# Changing a minibinder against Exosporium protein C

The target is Exosporium protein C from Bacillus.

Target sequence: MTNITHIIDYQGIQPINKTDATTFTIPNSPNKAILVNIELKIPLKYSHNNRIELITTIGFKSVTNRSQLFVRIFRNDIDIFNTQVSIGSTDYKQYSVETFQTIDKNVSSGIHEYTLTVENLTSDASADVIGPLSFSGLAIGQVYNSY

Starting binder sequence: VTVVIIPDTAEELLAKFQEVLAEARALRRETGATVSMAIGPNPDADDDGRPRIAIVVTLRPPRRRR

Here is the predicted structure of the unmutated complex.
């Protein structure tokens, strides 16, 4: 009897591989922007018996004042991970690249959407997503193999 | 397959992303394809005042060997 780790599914996208490759104004709360949406499929045999490793990299640029940015990852409509990023003014830390990792666990079978969002919590400030931008999900499960 | 969708303005991007996502979900129901989508660079957005951002959509075809 062998306990074998299987890659269940993988999806990854890197639409922007360089800084200053685009300009996208981050909306102020309560509005948020969807940056990436990926889909992962969990077969029935791995239902509630899996791990999903999620990794994202986002490049930000401060435009006006200092911003407190709120970054979230959703599974379907459920906030499974959030964090905040402080980004400076033109004189200090105007550019920031952030990489986040989280692990989702024990997801039901079916197709699930993982959504990366951002919003600016500071009403009198502005910041942009300028690249790089990537988001990937790796679903892993274990089964006993009697072969 | 990758499709690039260019909104008319940056302000319309939020609404357009939702529209494209809804169409992607419908395509998944009809064909079984899975979809990745993200904001991305606009290849035509330099001097024209068009938005410098696009929606990039990547389709993964369904498995036919079930």
């Amino acid at each position: 009897m062998t306990n074998i780790t299987h890659i269940i599914d993988y999806q990854g996208i890197q639409p922007i591989n360089k800084t200053d490759a685009t300009t996208f104004t981050i909306p102020n709360s309560p509005n948020k922007a969807i940056l990436v949406n990926i889909e992962l499929k969990i077969p029935l045999k791995y239902s509630h018996n899996n791990r999903i490793e999620l990794i994202t990299t986002i490049g930000f640029k401060s435009v006006t004042n200092r911003s407190q940015l709120f970054v979230r990852i959703f599974r379907n409509d459920i906030d499974i991970f959030n964090t905040q990023v402080s980004i400076g003014s033109t004189d200090y830390k105007q550019y920031s690249v952030e990489t986040f990792q989280t692990i989702d666990k024990n997801v039901s079978s079916g197709i699930h959407e993982y959504t990366l969002t951002v919003e600016n919590l500071t009403s009198d400030a502005s910041a942009d997503v300028i690249g790089p931008l990537s988001f990937s999900g790796l679903a892993i499960g274990q089964v006993y193999n009697s072969y | 397959v990758t499709v690039v969708i260019i909104p008319d303005t940056a302000e319309e991007l939020l609404a357009k992303f939702q529209e494209v996502l809804a169409e992607a979900r419908a395509l998944r129901r009809e064909t079984g394809a899975t979809v990745s989508m993200a904001i991305g660079p606009n290849p035509d957005a330099d001097d024209d005042g068009r938005p410098r951002i696009a929606i990039v959509v990547t389709l993964r075809p369904p498995r036919r060997r079930r």

All structures and shifts in binding described here are computational predictions, not experimental observations.

## Design 1: R60N

Binder R60, on strand 3, forms a salt bridge with target D9 and rests against Q11. The R60N variant is predicted to bind about as strongly as the starting design. N60 gives up the salt bridge but hydrogen-bonds to target Q11, which may offset the loss. The starting design remains the current lead.

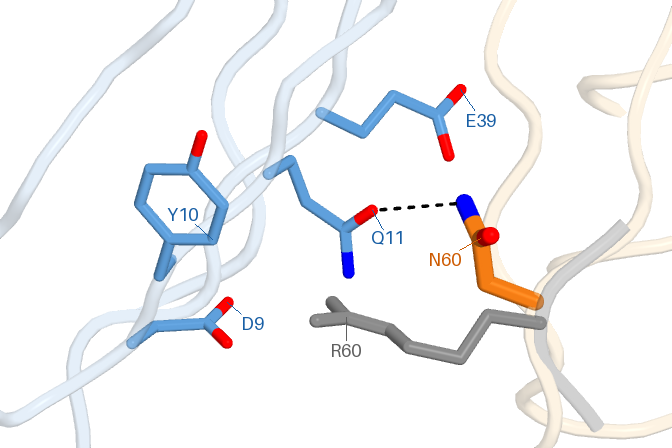
R60N near target D9, Y10, Q11 and E39, with the old side chain gray, the new one orange and target residues blue. These views use one predicted model apiece and draw its polar contacts as dashes; the text goes by what most predictions agree on, which may be fewer bonds.

## Design 2: V35I and A38S

Both changes lie on binder strand 2, where the V35 backbone hydrogen-bonds to target E39 and A38 sits against target I13, P15 and V36. Compared with the current lead, the pair is predicted to preserve affinity. I35 keeps the backbone bond, and S38 still meets target P15 and V36, while I13 now touches binder S36 instead. Serine seems small enough to fit. Neither change is kept.

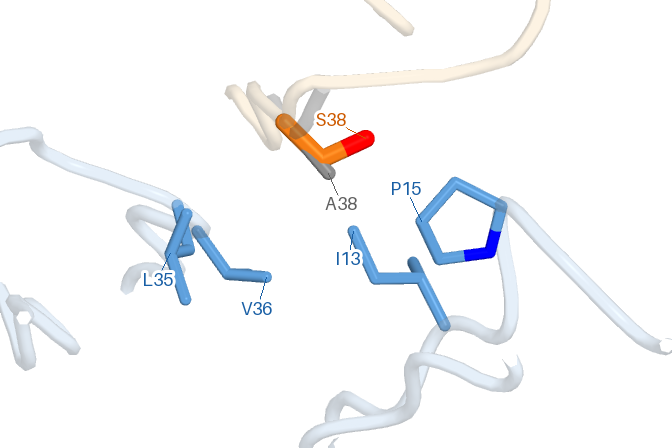
A38S beside target I13, P15, L35 and V36.

## Design 3: A38I

Isoleucine replaces binder A38, whose methyl group faces target I13, P15 and V36. Predicted affinity goes down. No reliable bound structure emerges, so the reason is an inference: these neighbors are hydrophobic, but may leave too little room for a branched side chain. A38 stays.

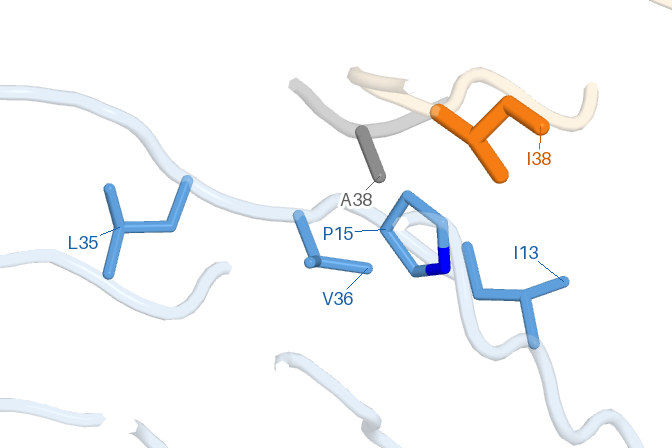
A38I with target I13, P15, L35 and V36.

## Design 4: V35I and A38F

Binder V35, bonded through its backbone to target E39, again becomes isoleucine, while A38, facing target I13, P15 and V36, becomes phenylalanine. With both in place, the binder is expected to hold the target more loosely. Its placement is uncertain. Since V35I is tolerated alongside A38S, crowding by the ring is the likelier cause. Both changes are dropped.

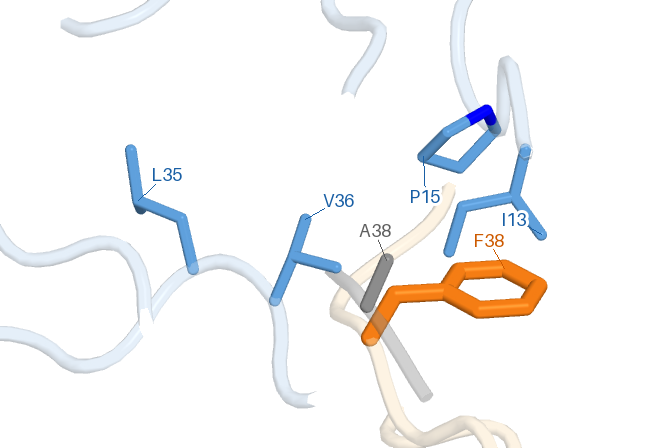
A38F among target I13, P15, L35 and V36.

## Design 5: S36Y and G40I

On binder strand 2, S36 hydrogen-bonds to target Q11, and G40 only grazes target P15, I16 and T22. The S36Y/G40I variant is expected to bind less strongly than the current lead. The complex cannot be modelled with confidence. Either larger side chain could push the strand off the target, and their effects cannot be separated. The current lead stands.

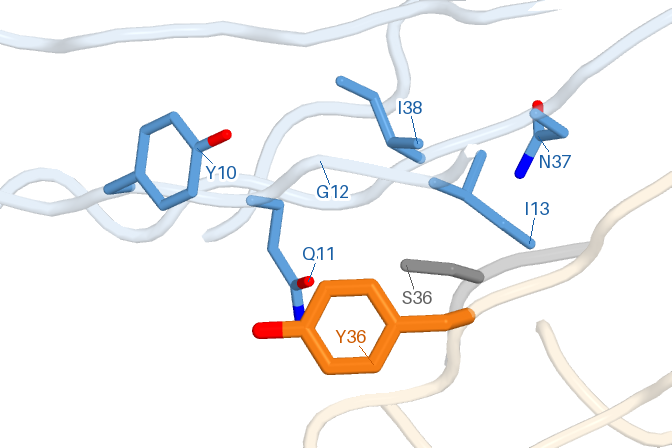
S36Y laid onto the earlier design's pose, near target Q11, G12, I13 and N37.

## Design 6: A10Q and I53V

Binder A10 lies in a loop with no lasting target contact, and I53, on strand 3, leans on target F24. Relative to the current lead, A10Q with I53V is predicted to enhance affinity.

Q10 reaches target F24 and hydrogen-bonds to the backbone of T25, while V53 keeps its contact with F24. Elsewhere, binder T34 gains a hydrogen bond to target Q11, and binder V56 meets target P15. Glutamine's reach and amide group plausibly help, though neither change is tested alone. This design becomes the current lead.

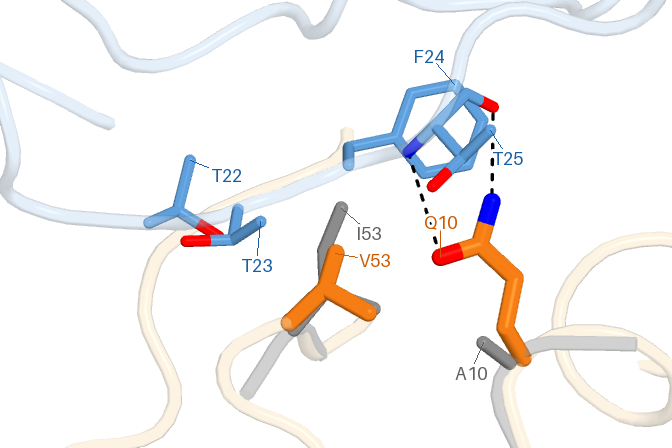
I53V and A10Q around target T22, T23, F24 and T25.

## Design 7: Q10A and I39P

Binder Q10, which touches target F24 and T25, reverts to alanine. Proline replaces I39, a strand 2 residue that nestles among target F24, L35, V129 and L133 and pairs its backbone with L35. Predicted affinity falls sharply.

No dependable pose is found. Proline lacks a backbone NH and fits poorly in a β-strand, so it could disrupt both pairing and hydrophobic packing. Losing Q10 may add to the cost. Neither change is kept.

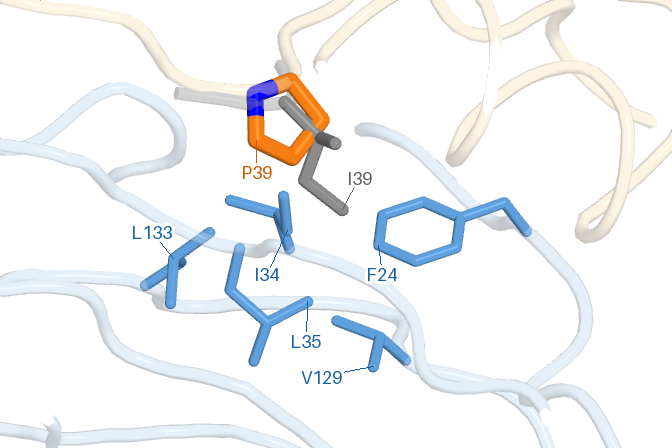
I39P near target F24, I34, L35, V129 and L133.

## Design 8: M37T

Binder M37, on strand 2, makes a backbone-to-backbone hydrogen bond with target N37. Once M37T is made, the binder is predicted to hold the target more tightly. T37 keeps that bond, and some contacts elsewhere disappear, including binder I39 with target V129, so the contacts do not explain the gain. Threonine's preference for β-strands may contribute. M37T joins the current lead.

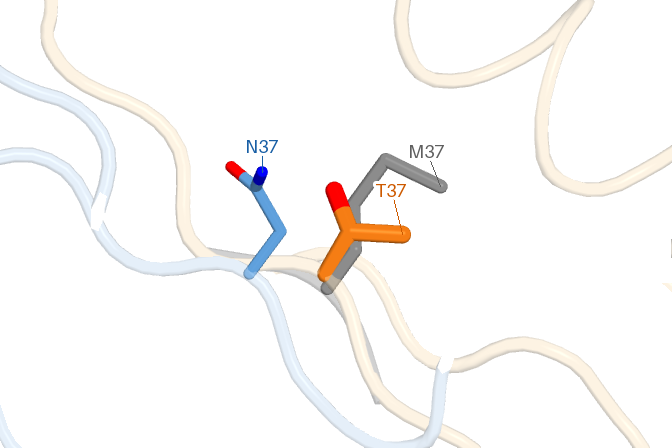
M37T opposite target N37.

## Design 9: V35A

Alanine shortens binder V35, whose strand 2 backbone hydrogen-bonds to target E39. The V35A variant is predicted to bind more strongly than the current lead. The bond persists, and neighboring binder S36 now touches target I13. A smaller side chain may let the strand settle more closely against the target. V35A is carried forward.

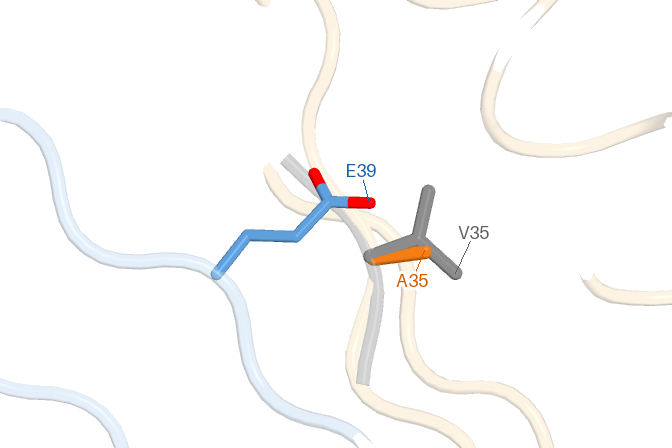
V35A beside target E39.

## Design 10: A35I

Binder A35, with its backbone bond to target E39, grows to isoleucine. Compared with the current lead, A35I is predicted to reduce affinity. The bond survives and binder Q10 gains contact with target T25, but binder S36 loses target I13 and binder L14 loses target I34. Isoleucine and valine may be similarly awkward here, with alanine seating the strand better than either. A35 stays.

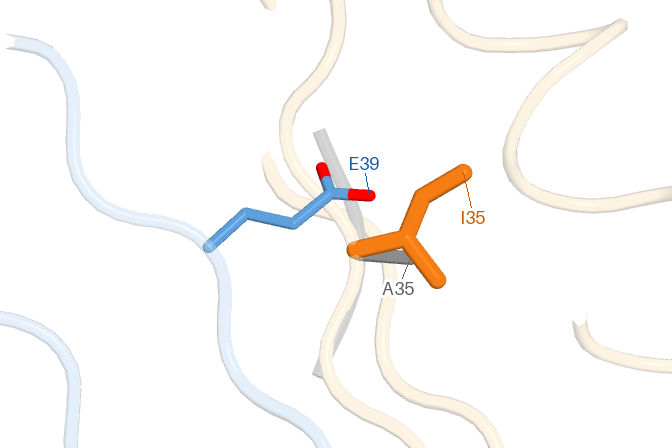
A35I beside target E39.

## Design 11: A35D and I39F

On binder strand 2, the A35 backbone bonds to target E39, while I39 contacts target F24, L35 and L133 and pairs with the L35 backbone. Predicted affinity for the A35D/I39F variant drops steeply. The binder has no trustworthy placement. Aspartate could repel target E39, and phenylalanine could overfill the hydrophobic patch, but either or both may be responsible. The current lead is unchanged.

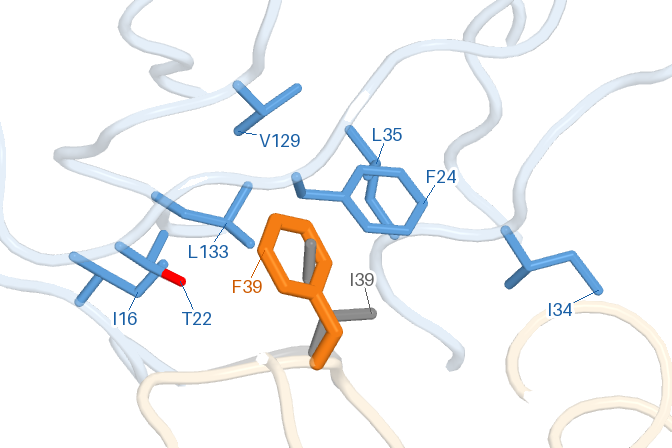
I39F among target I16, F24, L35, V129 and L133.

## Design 12: P41Y

Binder P41, on strand 2, only brushes target P15, I16, A21 and T22. With P41Y in place, the binder is expected to bind about as before. Y41 lies against target I16, K18 and A21 and hydrogen-bonds to N17. Contacts also shift elsewhere, with binder L13, L14 and F17 losing target F24, I34 and L35, respectively. Gains and losses may cancel, and P41 is retained.

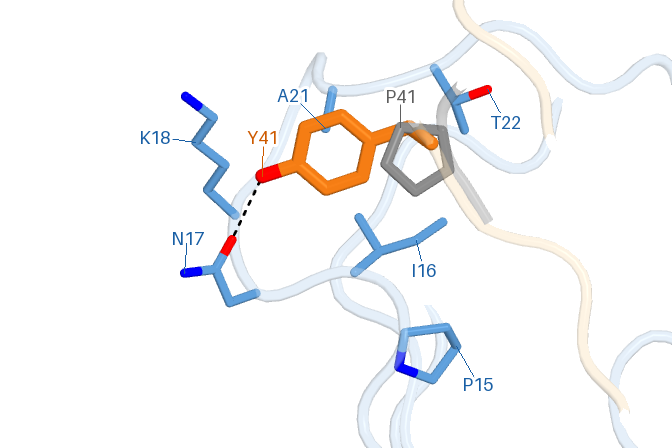
P41Y near target I16, N17, K18 and A21.

## Design 13: I6P and L14Q

Binder I6 is a loop residue with no persistent target contact, and L14, on helix 1, touches target I34. The I6P/L14Q variant is expected to bind more strongly than the current lead.

P6 likewise makes no steady contact. Q14 rests on target A33 and I34 and hydrogen-bonds to the I34 backbone, though a few contacts fade elsewhere, including binder Q10 with target F24. The amide may satisfy an exposed backbone group, and proline may stiffen the loop, so neither earns sole credit. Both enter the current lead.

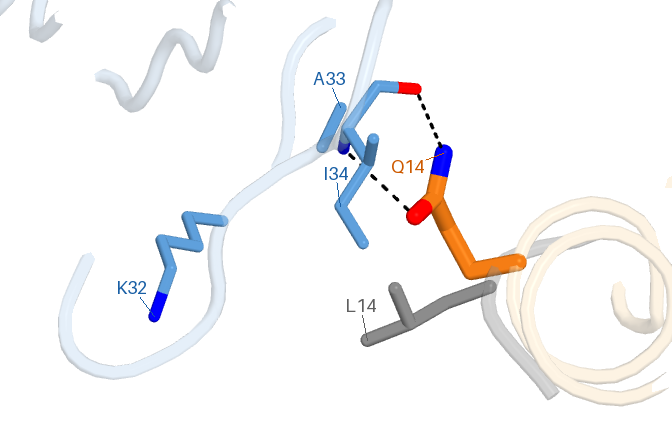
L14Q alongside target K32, A33 and I34.

## Design 14: F17S

Binder F17 extends from helix 1 across target I34, L35 and V36. Against the current lead, F17S is predicted to reduce affinity greatly. S17 scarcely reaches target I34. A short polar side chain presumably cannot replace the ring's cover over this hydrophobic stretch. F17 stays.

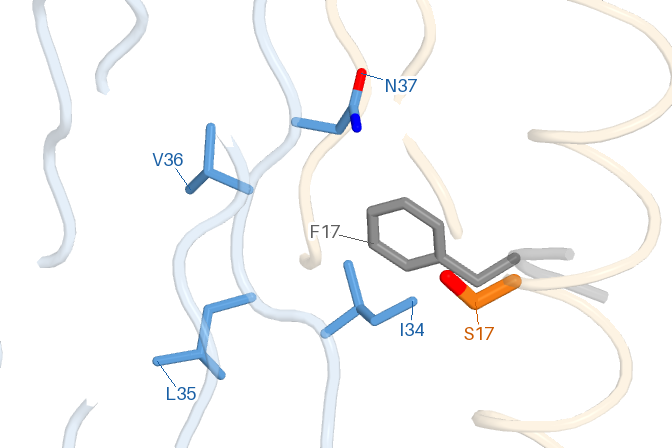
F17S near target I34, L35, V36 and N37.

## Design 15: A35H and R60F

The backbone of binder A35 bonds to target E39. On strand 3, binder R60 forms a salt bridge with target D9, hydrogen-bonds to the Y10 backbone and touches Q11. Predicted affinity for the A35H/R60F variant goes down.

H35 adds a backbone-to-backbone bond with target E39, while F60 retains only the Q11 contact. The cost may come from arginine's lost polar interactions, extra bulk at position 35, or both. Neither change is kept.

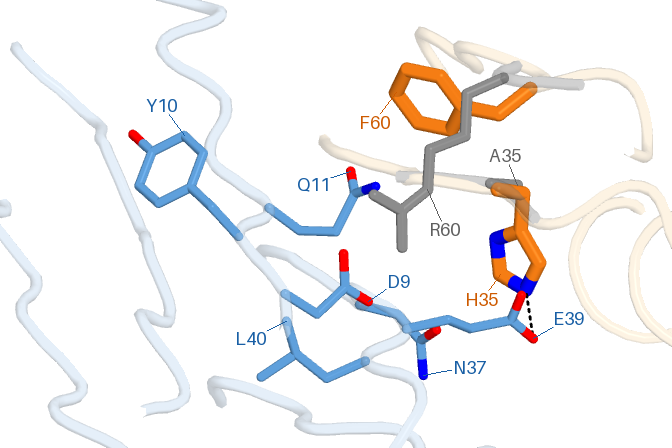
A35H and R60F with target D9, Y10, Q11 and E39.

## Design 16: R28E

Binder R28, on helix 1, lies against target E39 and I111 and forms salt bridges with E39 and E113. Once R28E is made, the binder is predicted to hold the target far more loosely. E28 loses both bridges and puts a negative charge near target E39, which also loses its contacts with binder T34 and A35. Repulsion at this acidic patch likely outweighs the contacts gained by binder Q10 and R25. R28 stays.

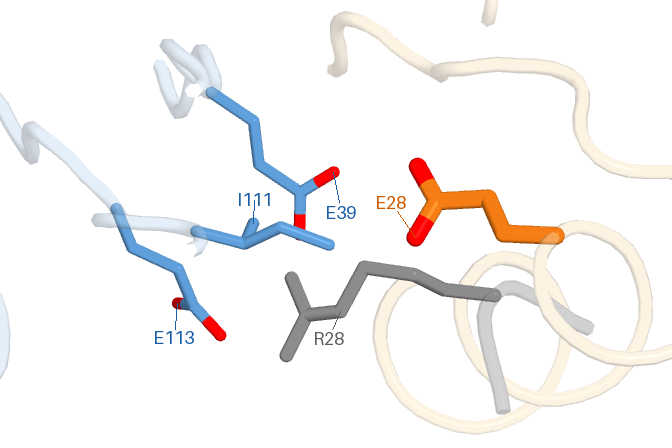
R28E facing target E39, I111 and E113.

## Design 17: A35L and S36F

On binder strand 2, the A35 backbone bonds to target E39, and S36 hydrogen-bonds to target Q11 and touches I13. The A35L/S36F variant is predicted to bind much less strongly than the current lead.

Binder L35 keeps the backbone bond. F36 spreads over target Q11, G12 and I13 but cannot make serine's hydrogen bond, although binder T34 gains one to Q11. The contacts alone hardly explain so large a loss, and crowding by either side chain is a possibility. Both changes are dropped.

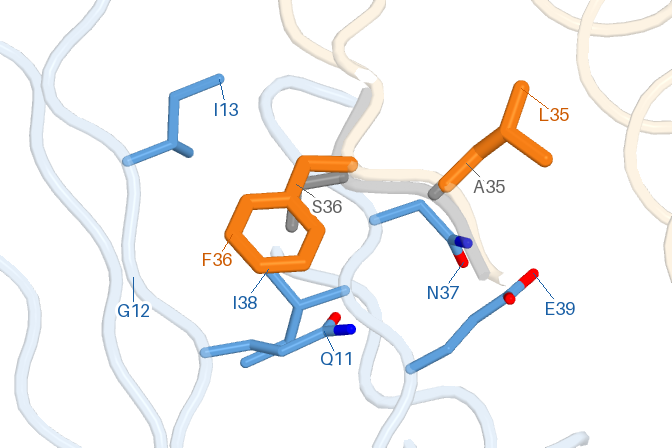
S36F and A35L near target Q11, G12, I13 and E39.

## Design 18: L21Y

Binder L21, on helix 1, rests against target N37. Compared with the current lead, L21Y is predicted to reduce affinity. Y21 touches and hydrogen-bonds to target N37 and E113, while binder R25 loses its packing against E113. The new bonds may not repay the cost of burying a hydroxyl and displacing the arginine. L21 stays.

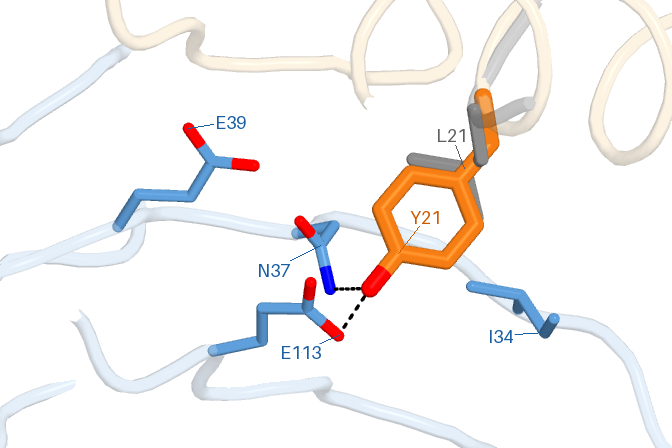
L21Y with target I34, N37, E39 and E113.

## The final design and what the target wants

The best design overall is design 13, which carries I6P, A10Q, L14Q, V35A, M37T and I53V. Its interface is modelled with confidence, and it is predicted to bind far more strongly than the starting design.

Final binder sequence: VTVVIPPDTQEELQAKFQEVLAEARALRRETGATASTAIGPNPDADDDGRPRVAIVVTLRPPRRRR

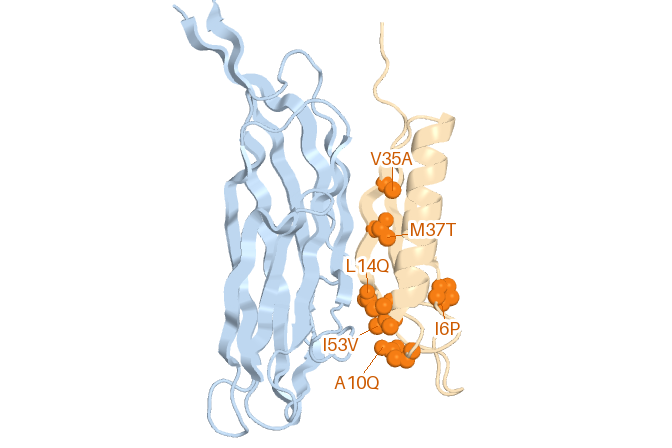
The final complex, with the target pale blue, the binder pale orange and side chains that differ from the start as orange spheres.

The predictions favor a binder whose strand 2 bonds through its backbone to target L35, N37 and E39 and carries compact side chains: alanine at 35, serine at 36, threonine at 37 and alanine, or perhaps serine, at 38. Hydrophobic cover comes from binder I39 and V53 around target F24, and from binder F17 across target I34 to V36.

Around that core, the predictions favor positive charge toward the target's acids, above all binder R28 at target E39 and E113. Binder R25 also pairs with target E113, and binder R60 with target D9, although asparagine is tolerated at 60. Leucine suits position 21 better than tyrosine. Glutamines at binder positions 10 and 14 can reach the target backbone, but each is favored only as part of a paired change.

The predictions argue against a negative charge at binder position 28, a small polar residue at 17, and bulk at 35 or 38. Less certainly, because these changes come in pairs, they also disfavor large residues at 36 and 40 and proline or phenylalanine at 39.